The target, a rhodanese-related sulfurtransferase from Alphaproteobacteria (possibly one domain of it): MDNNDLDWLANWYVRECNNDWEHSYGIKIDTLDNPGWTIEIDLRETSLEGRPFEAKHGEPARDLDEWRELGSWWAAKADGVRFKAACGPTDLSSVIGVFRQWVESQKT

The starting binder, a nanobody: QLQLVESGGGLVQAGGSMRLSCAASGSISKSVMGWHRQAPGKQRELVAAIIFDITLYDDSVKGRFTISRDNTKNTVYLQMNSLKVEDTAVYYCARDFLLPGYRDYWGQGTQVTVSS

Computed backbone of the complex, before any changes:
Amino acid sequence: MDNNDLDWLANWYVRECNNDWEHSYGIKIDTLDNPGWTIEIDLRETSLEGRPFEAKHGEPARDLDEWRELGSWWAAKADGVRFKAACGPTDLSSVIGVFRQWVESQKT
Amino acid sequence: QLQLVESGGGLVQAGGSMRLSCAASGSISKSVMGWHRQAPGKQRELVAAIIFDITLYDDSVKGRFTISRDNTKNTVYLQMNSLKVEDTAVYYCARDFLLPGYRDYWGQGTQVTVSS
């Protein structure tokens, strides 16, 4: 079992490679100027395509001043085609963990 | 210096619709943008935020308001439907900084008045 979320993501990537997805789609990580990170994972042709994800966020979401005060925040959604998340500068592992938890919850 | 200018406010009957616009003087494609409102005698409150492609809403406006962004026009919108008298407020656009010690960038505000 992978001990950290980045290693887990790398292994998930290898498992989902099918000679097409990794050529046409894949994973993108980028920065925000607020500051923070984004992650976008194309789900088409992966085991997650079309799977339900209830949009969620770190606490507390109703007041961005509270997120500013904490210096730590994240939000995530998926629409069956893409998983998308955004987070604070130290929260990238947290959003990868959100994706990991979702993937693991879809196992049977 | 980023500048934000709100427009589209005014008087509207309860049950009506209104669209607010927030024009930014520079790129907002990598920014967290928010609409906030302040009613007379109340504290300013978050109404909606757009974070990357993720939208968040105060419970009082869910299903009635929609935040959106056009990055080619550097503009954020708030579509307000099924307006209630309780929605009467000055609406502010902001670029919200989410790290301690940082200040948000705010527009001047636009008045929305919902009459019964």

Residues are numbered sequentially along each chain, without an antibody numbering scheme. None of these binders was made or tested; all structures and binding effects are predictions.

The site combined a helical stretch of the target (Leu64, Asp65, Trp67, Arg68), loops carrying Asp33, Asn34 and Trp73, and strands bearing nonpolar Leu32, Ala75 and Ala85 alongside charged Asp30, Lys77 and Lys84. The binder's CDR1 lay along target Asp33 and Asn34, its CDR2 met the strands, and its CDR3 reached from Asn34 to the helical stretch. Each step mutated the parent, meaning the best design so far.

## Step 1: V32F

With V32F in CDR1, the nanobody was predicted to bind better. Valine had touched target Asn34 and Trp73. Phenylalanine kept those contacts and the backbone hydrogen bond with Asn34, while also reaching Leu64 and Trp67. The larger ring probably buried more of this hydrophobic patch. Nearby, binder Ile51 traded target Trp67 for Leu32 and Ala86. This design became the parent.

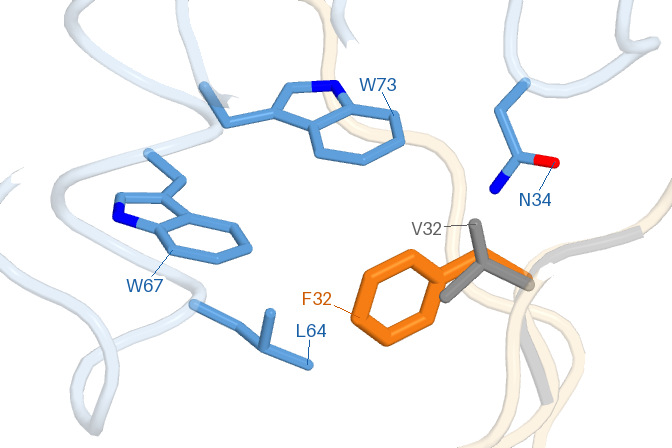
V32F beside target Asn34, Leu64, Trp67 and Trp73, with the old side chain gray, the new one orange and target residues blue. Only one of the repeated predictions is pictured each time, with dashes for its possible hydrogen bonds; the text goes by what most predictions agree on, which may be fewer bonds.

## Step 2: I51V

I51V in CDR2 came out ahead in the prediction and was carried forward. Valine touched target Leu32, Trp73 and Ala86 just as isoleucine had, so the contacts did not explain the gain. One possibility is that a branched side chain shorter by one carbon fitted the same space with less strain.

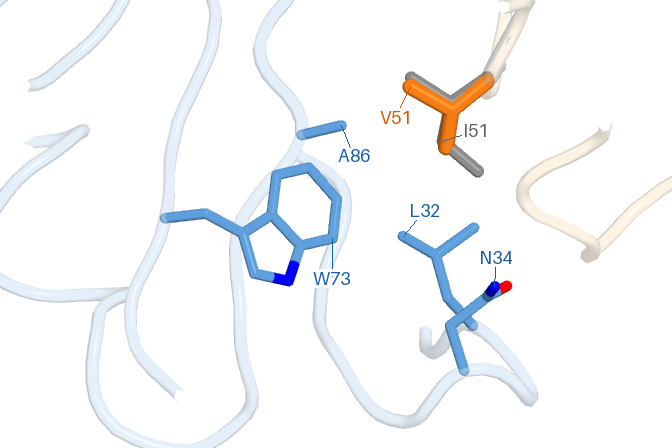
I51V among target Leu32, Trp73 and Ala86.

## Step 3: S31D

Predicted binding was about the same after S31D in CDR1, and the parent stayed. Serine's hydrogen bond to target Asp33 gave way to a close pairing of negative charges. Binder Arg95 also lost its salt bridge to Asp33, while binder Lys30 gained packing there. These changes looked unfavorable on balance, so the contacts left the neutral result unexplained.

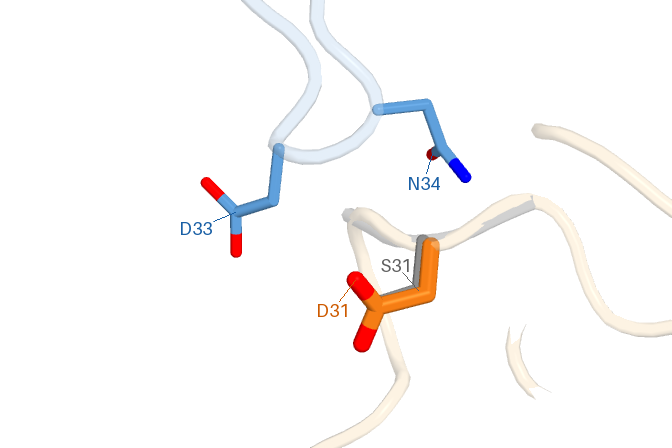
S31D next to target Asp33 and Asn34.

## Step 4: F32V

The reversion F32V gave a poorer predicted binder. Valine kept target Asn34 and Trp73 but no longer reached Leu64 or Trp67, and binder Val51 lost touch with Trp73. This mirrored the first step, suggesting that bulk at position 32 still mattered with valine at 51. Phe32 was retained.

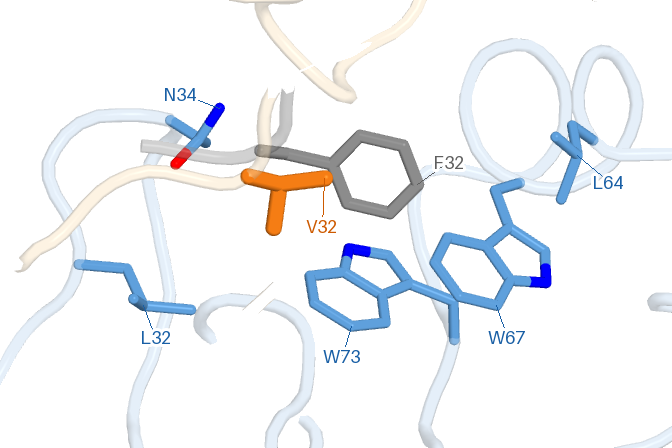
F32V with target Asn34, Leu64, Trp67 and Trp73.

## Step 5: K30S

The CDR1 mutant K30S was predicted to bind more weakly and was dropped. The hydrogen bond between this residue's backbone and that of target Asp33 survived, but the salt bridge to target Asp30 disappeared. Since no other contact changed, losing that charge pair was the likely cost of a short, neutral serine.

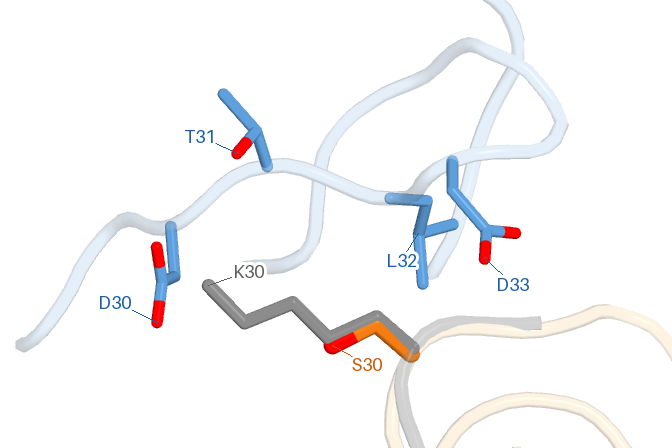
K30S along the target stretch from Asp30 to Asp33.

## Step 6: F32S

F32S fell far behind the parent in the prediction. Serine held on to target Asn34 but gave up Leu64, Trp67 and Trp73, and binder Phe97 lost its backbone hydrogen bond with target Arg68. A small polar side chain presumably left the hydrophobic patch poorly covered, even with the local backbone still anchored.

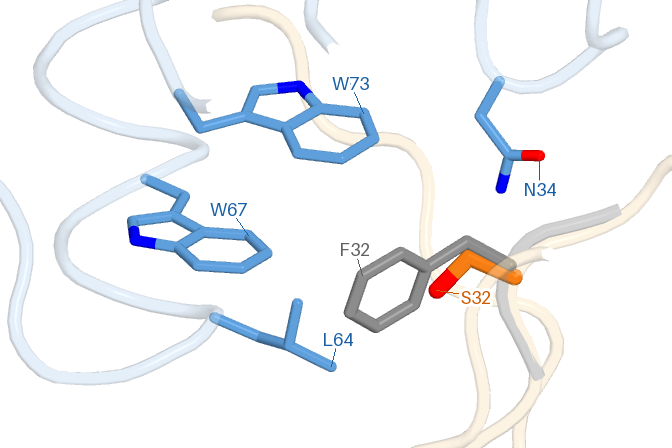
F32S facing target Asn34, Leu64, Trp67 and Trp73.

## Step 7: I54M

With I54M in CDR2, the design was predicted to bind worse, so Ile54 stayed. Methionine kept isoleucine's contacts with target Ala75, Lys77 and Ala85 and added Ala76 and Ala86. Elsewhere, binder Leu46 parted from target Leu64, and binder Pro100 from target Glu69. Touching more residues need not mean fitting better: the stiffer, branched isoleucine may have suited this strand surface more closely.

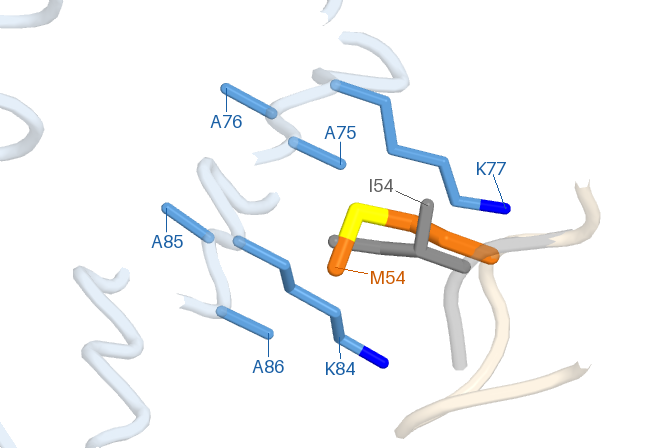
I54M against target Ala75, Ala76, Lys77, Ala85 and Ala86.

## Step 8: V51Y

V51Y made a far poorer predicted binder and was set aside. Tyrosine still touched target Leu32 and reached Thr38, but it lost valine's contacts with Trp73 and Ala86. The ring was probably too large for the space valine occupied, consistent with the earlier preference for valine over isoleucine.

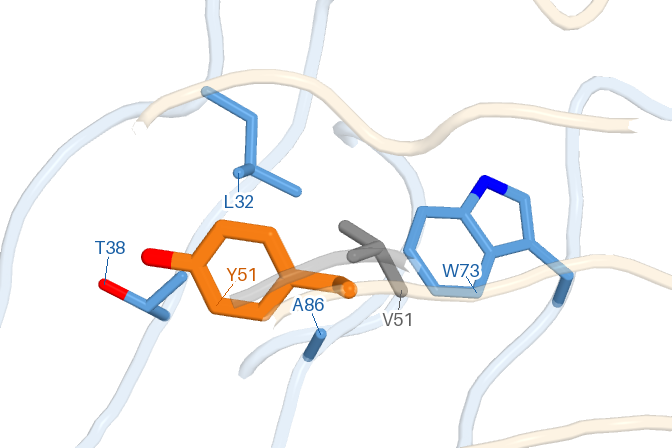
V51Y among target Leu32, Thr38, Trp73 and Ala86.

## Step 9: F32L

F32L came out about level in the prediction, leaving the parent in place. Leucine kept the backbone hydrogen bond with target Asn34, but its packing was confined to Trp73. Binder Val51 lost Trp73, while binder Asp53 gained a salt bridge to target Lys77. Leucine's nonpolar bulk, perhaps helped by that bridge, may have sufficed despite the missing Leu64 and Trp67 contacts.

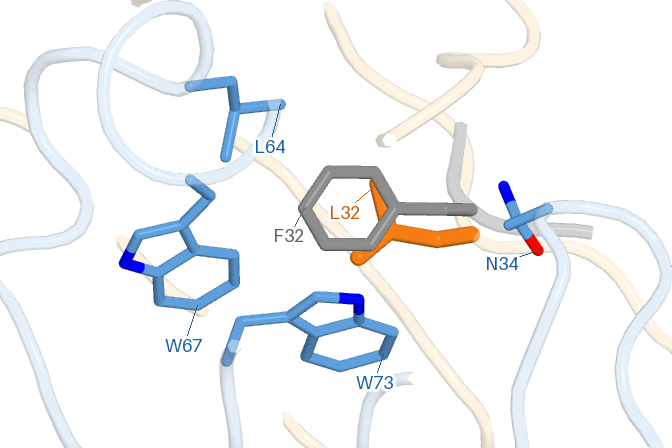
F32L beside target Asn34, Leu64, Trp67 and Trp73.

## Step 10: I54R

The I54R mutant was predicted to bind far worse than the parent. Isoleucine had rested against target Ala75, Lys77 and Ala85, but the mutant could not be placed reliably on the target, so its contacts were unknown. A long, positively charged side chain would plausibly be ill suited to alanines flanked by lysine.

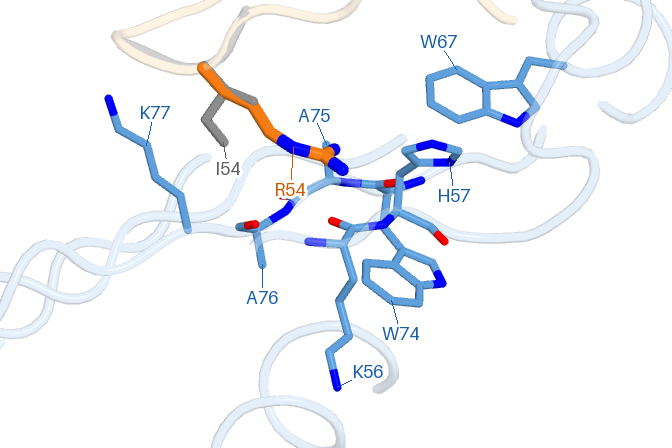
I54R laid onto the parent's pose, near target Trp67, Ala75, Ala76 and Lys77.

## Step 11: L99H

L99H in CDR3 left predicted binding essentially unchanged and was not adopted. Histidine leaned on target Pro35 as leucine had, and binder Phe97 picked up a contact with target Asp33. This position seemed able to accept a more polar side chain of similar size.

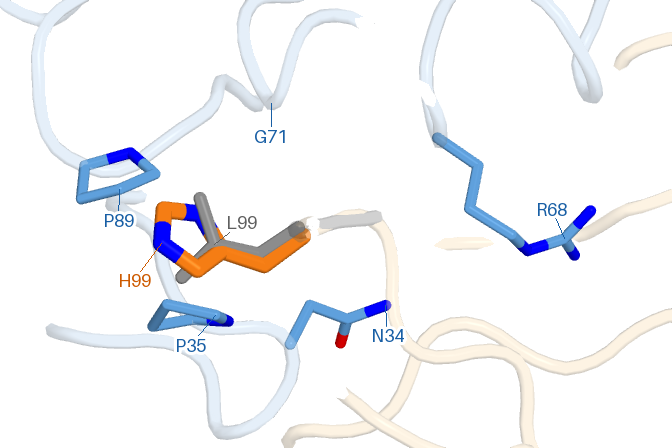
L99H near target Pro35, Gly71 and Pro89.

## Step 12: L98I

Weaker binding was predicted for L98I in CDR3, so Leu98 remained. Isoleucine preserved the main-chain hydrogen bond with target Asn34 and the contacts with Trp67 and Trp73, and added Leu64 and Arg68. Binder Pro100 lost target Glu69. The contacts offered no clear explanation, though branching next to the backbone may have strained the loop.

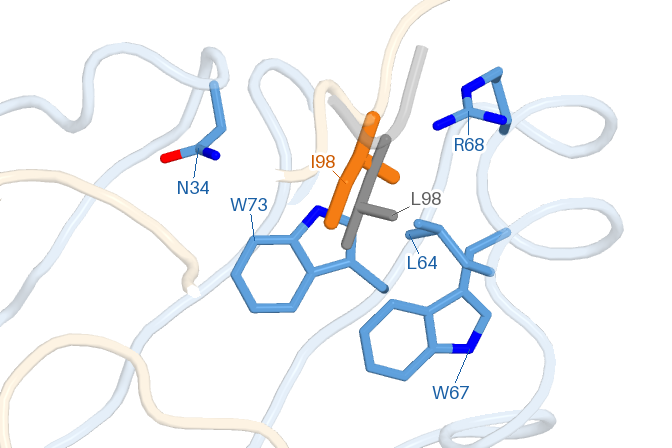
L98I with target Asn34, Leu64, Trp67, Arg68 and Trp73.

## Step 13: F32H

F32H came out behind the parent in the prediction. Histidine stayed against target Asn34 and Trp73 but lost Leu64 and Trp67. Binder Leu56 also lost Trp67, although binder His36 gained Leu64. Given that leucine had been tolerated, hydrophobic bulk appeared to matter more here than having a ring.

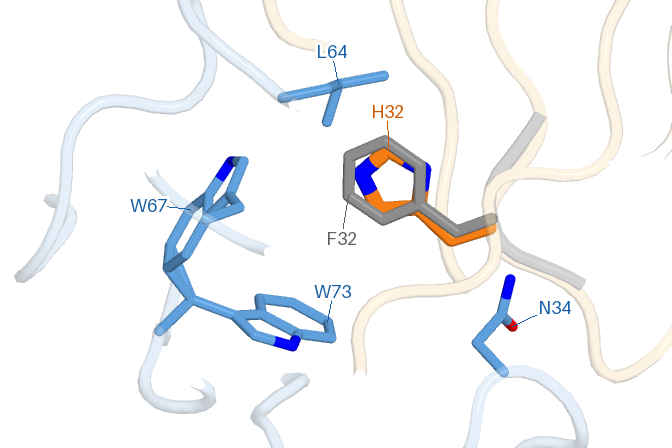
F32H facing target Asn34, Leu64, Trp67 and Trp73.

## Step 14: P100D

The CDR3 mutant P100D was predicted to bind about as well as the parent, which was kept. Proline had touched target Arg68 and Glu69, whereas aspartate found no lasting partner, and binder Phe32 lost its packing against target Asn34. The proline's contacts therefore seemed to contribute little.

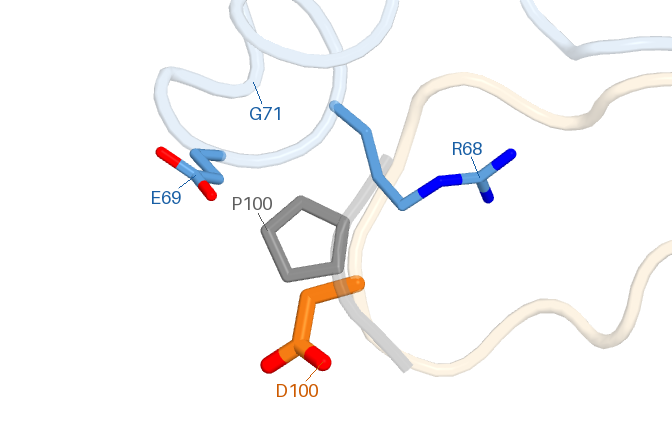
P100D near target Arg68, Glu69 and Gly71.

## Step 15: V51M

V51M was predicted to bind far more weakly than the parent. Methionine retained target Trp73 but lost Leu32 and Ala86. Being nonpolar was evidently not enough: taken with isoleucine and tyrosine, this result suggested a tight space in which anything larger than valine carried a cost.

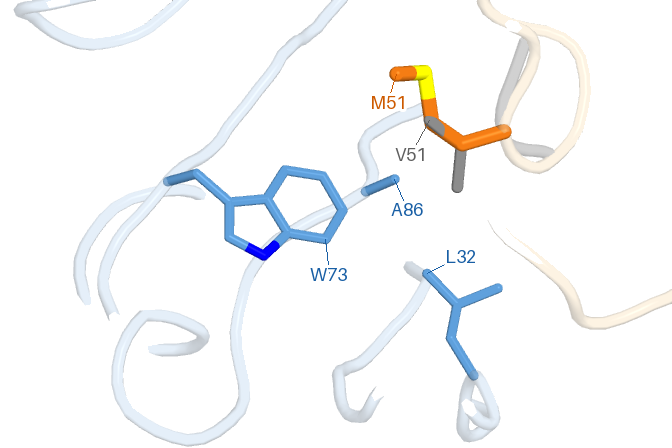
V51M among target Leu32, Trp73 and Ala86.

## Step 16: D96R

D96R in CDR3 produced a better predicted binder, which became the parent. Aspartate's backbone hydrogen bond with target Asn34 was lost, but arginine lay against Leu64 and formed a salt bridge with Asp65. Binder Tyr102 also gained a backbone hydrogen bond with target Arg68, while binder Ile54 and Leu99 reached target Ala86 and Pro89, respectively. Arginine probably helped by offering a nonpolar stem to the leucine and a positive tip to the acid.

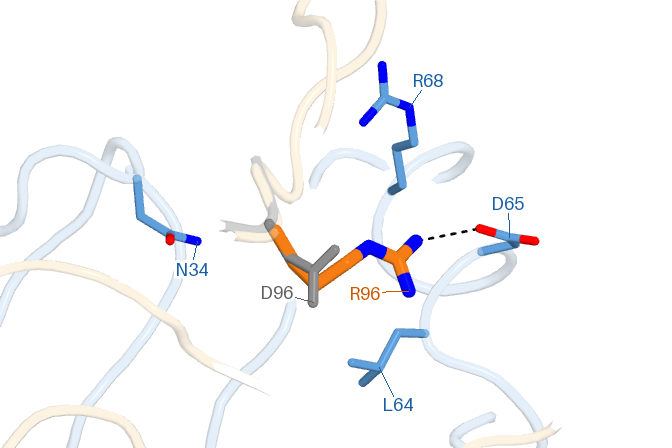
D96R beside target Asn34, Leu64, Asp65 and Arg68.

## Step 17: F32A

Against the new parent, F32A was predicted to bind worse and was not kept. Alanine maintained the backbone hydrogen bond with target Asn34 but could not reach Leu64, Trp67 or Trp73. Binder Val51 also lost target Leu32 and Ala86, hinting that Phe32 helped seat its neighbor as well as covering the patch.

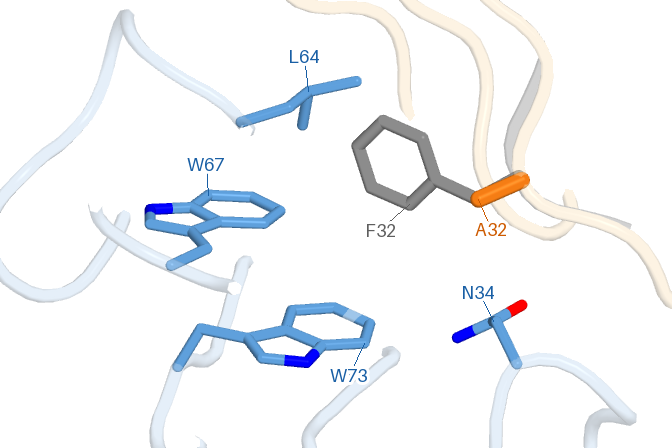
F32A with target Asn34, Leu64, Trp67 and Trp73.

## What the predictions favored

The best design carried V32F/I51V/D96R and was predicted to bind far better than the start, with a confidently modelled interface.

Its sequence was: QLQLVESGGGLVQAGGSMRLSCAASGSISKSFMGWHRQAPGKQRELVAAIVFDITLYDDSVKGRFTISRDNTKNTVYLQMNSLKVEDTAVYYCARRFLLPGYRDYWGQGTQVTVSS

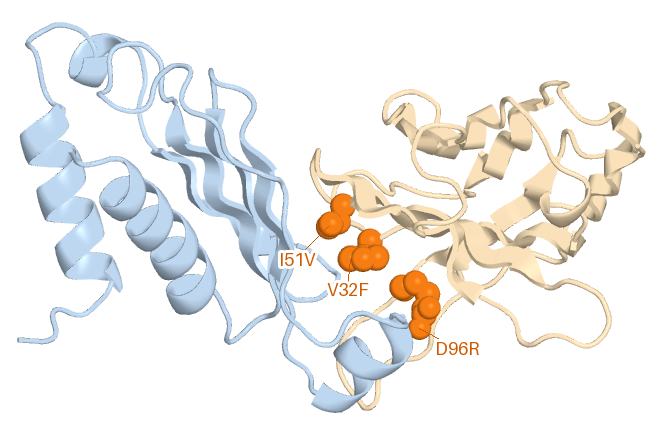
The final complex, with the target pale blue, the binder pale orange and the side chains of V32F/I51V/D96R as orange spheres.

The predictions favored a closely fitted hydrophobic center around target Leu64, Trp67 and Trp73. Binder position 32 needed a large nonpolar side chain, either phenylalanine or leucine. Position 51 did best with compact valine, position 54 with isoleucine, and position 98 with leucine.

Around that center, they favored positive residues opposite the target's acids: binder Lys30 with target Asp30, and binder Arg96 with target Asp65. Backbone hydrogen bonds tied binder positions 30, 32 and 98 to the target loop at Asp33 and Asn34. Binder positions 31, 99 and 100 each tolerated the one substitution tried, without gain.

The changes to avoid in the binder, according to the predictions, were small or polar residues at 32, loss of the lysine at 30, isoleucine at 98, and longer side chains at 51 or 54. Serine at 32, tyrosine or methionine at 51, and arginine at 54 carried the largest predicted penalties.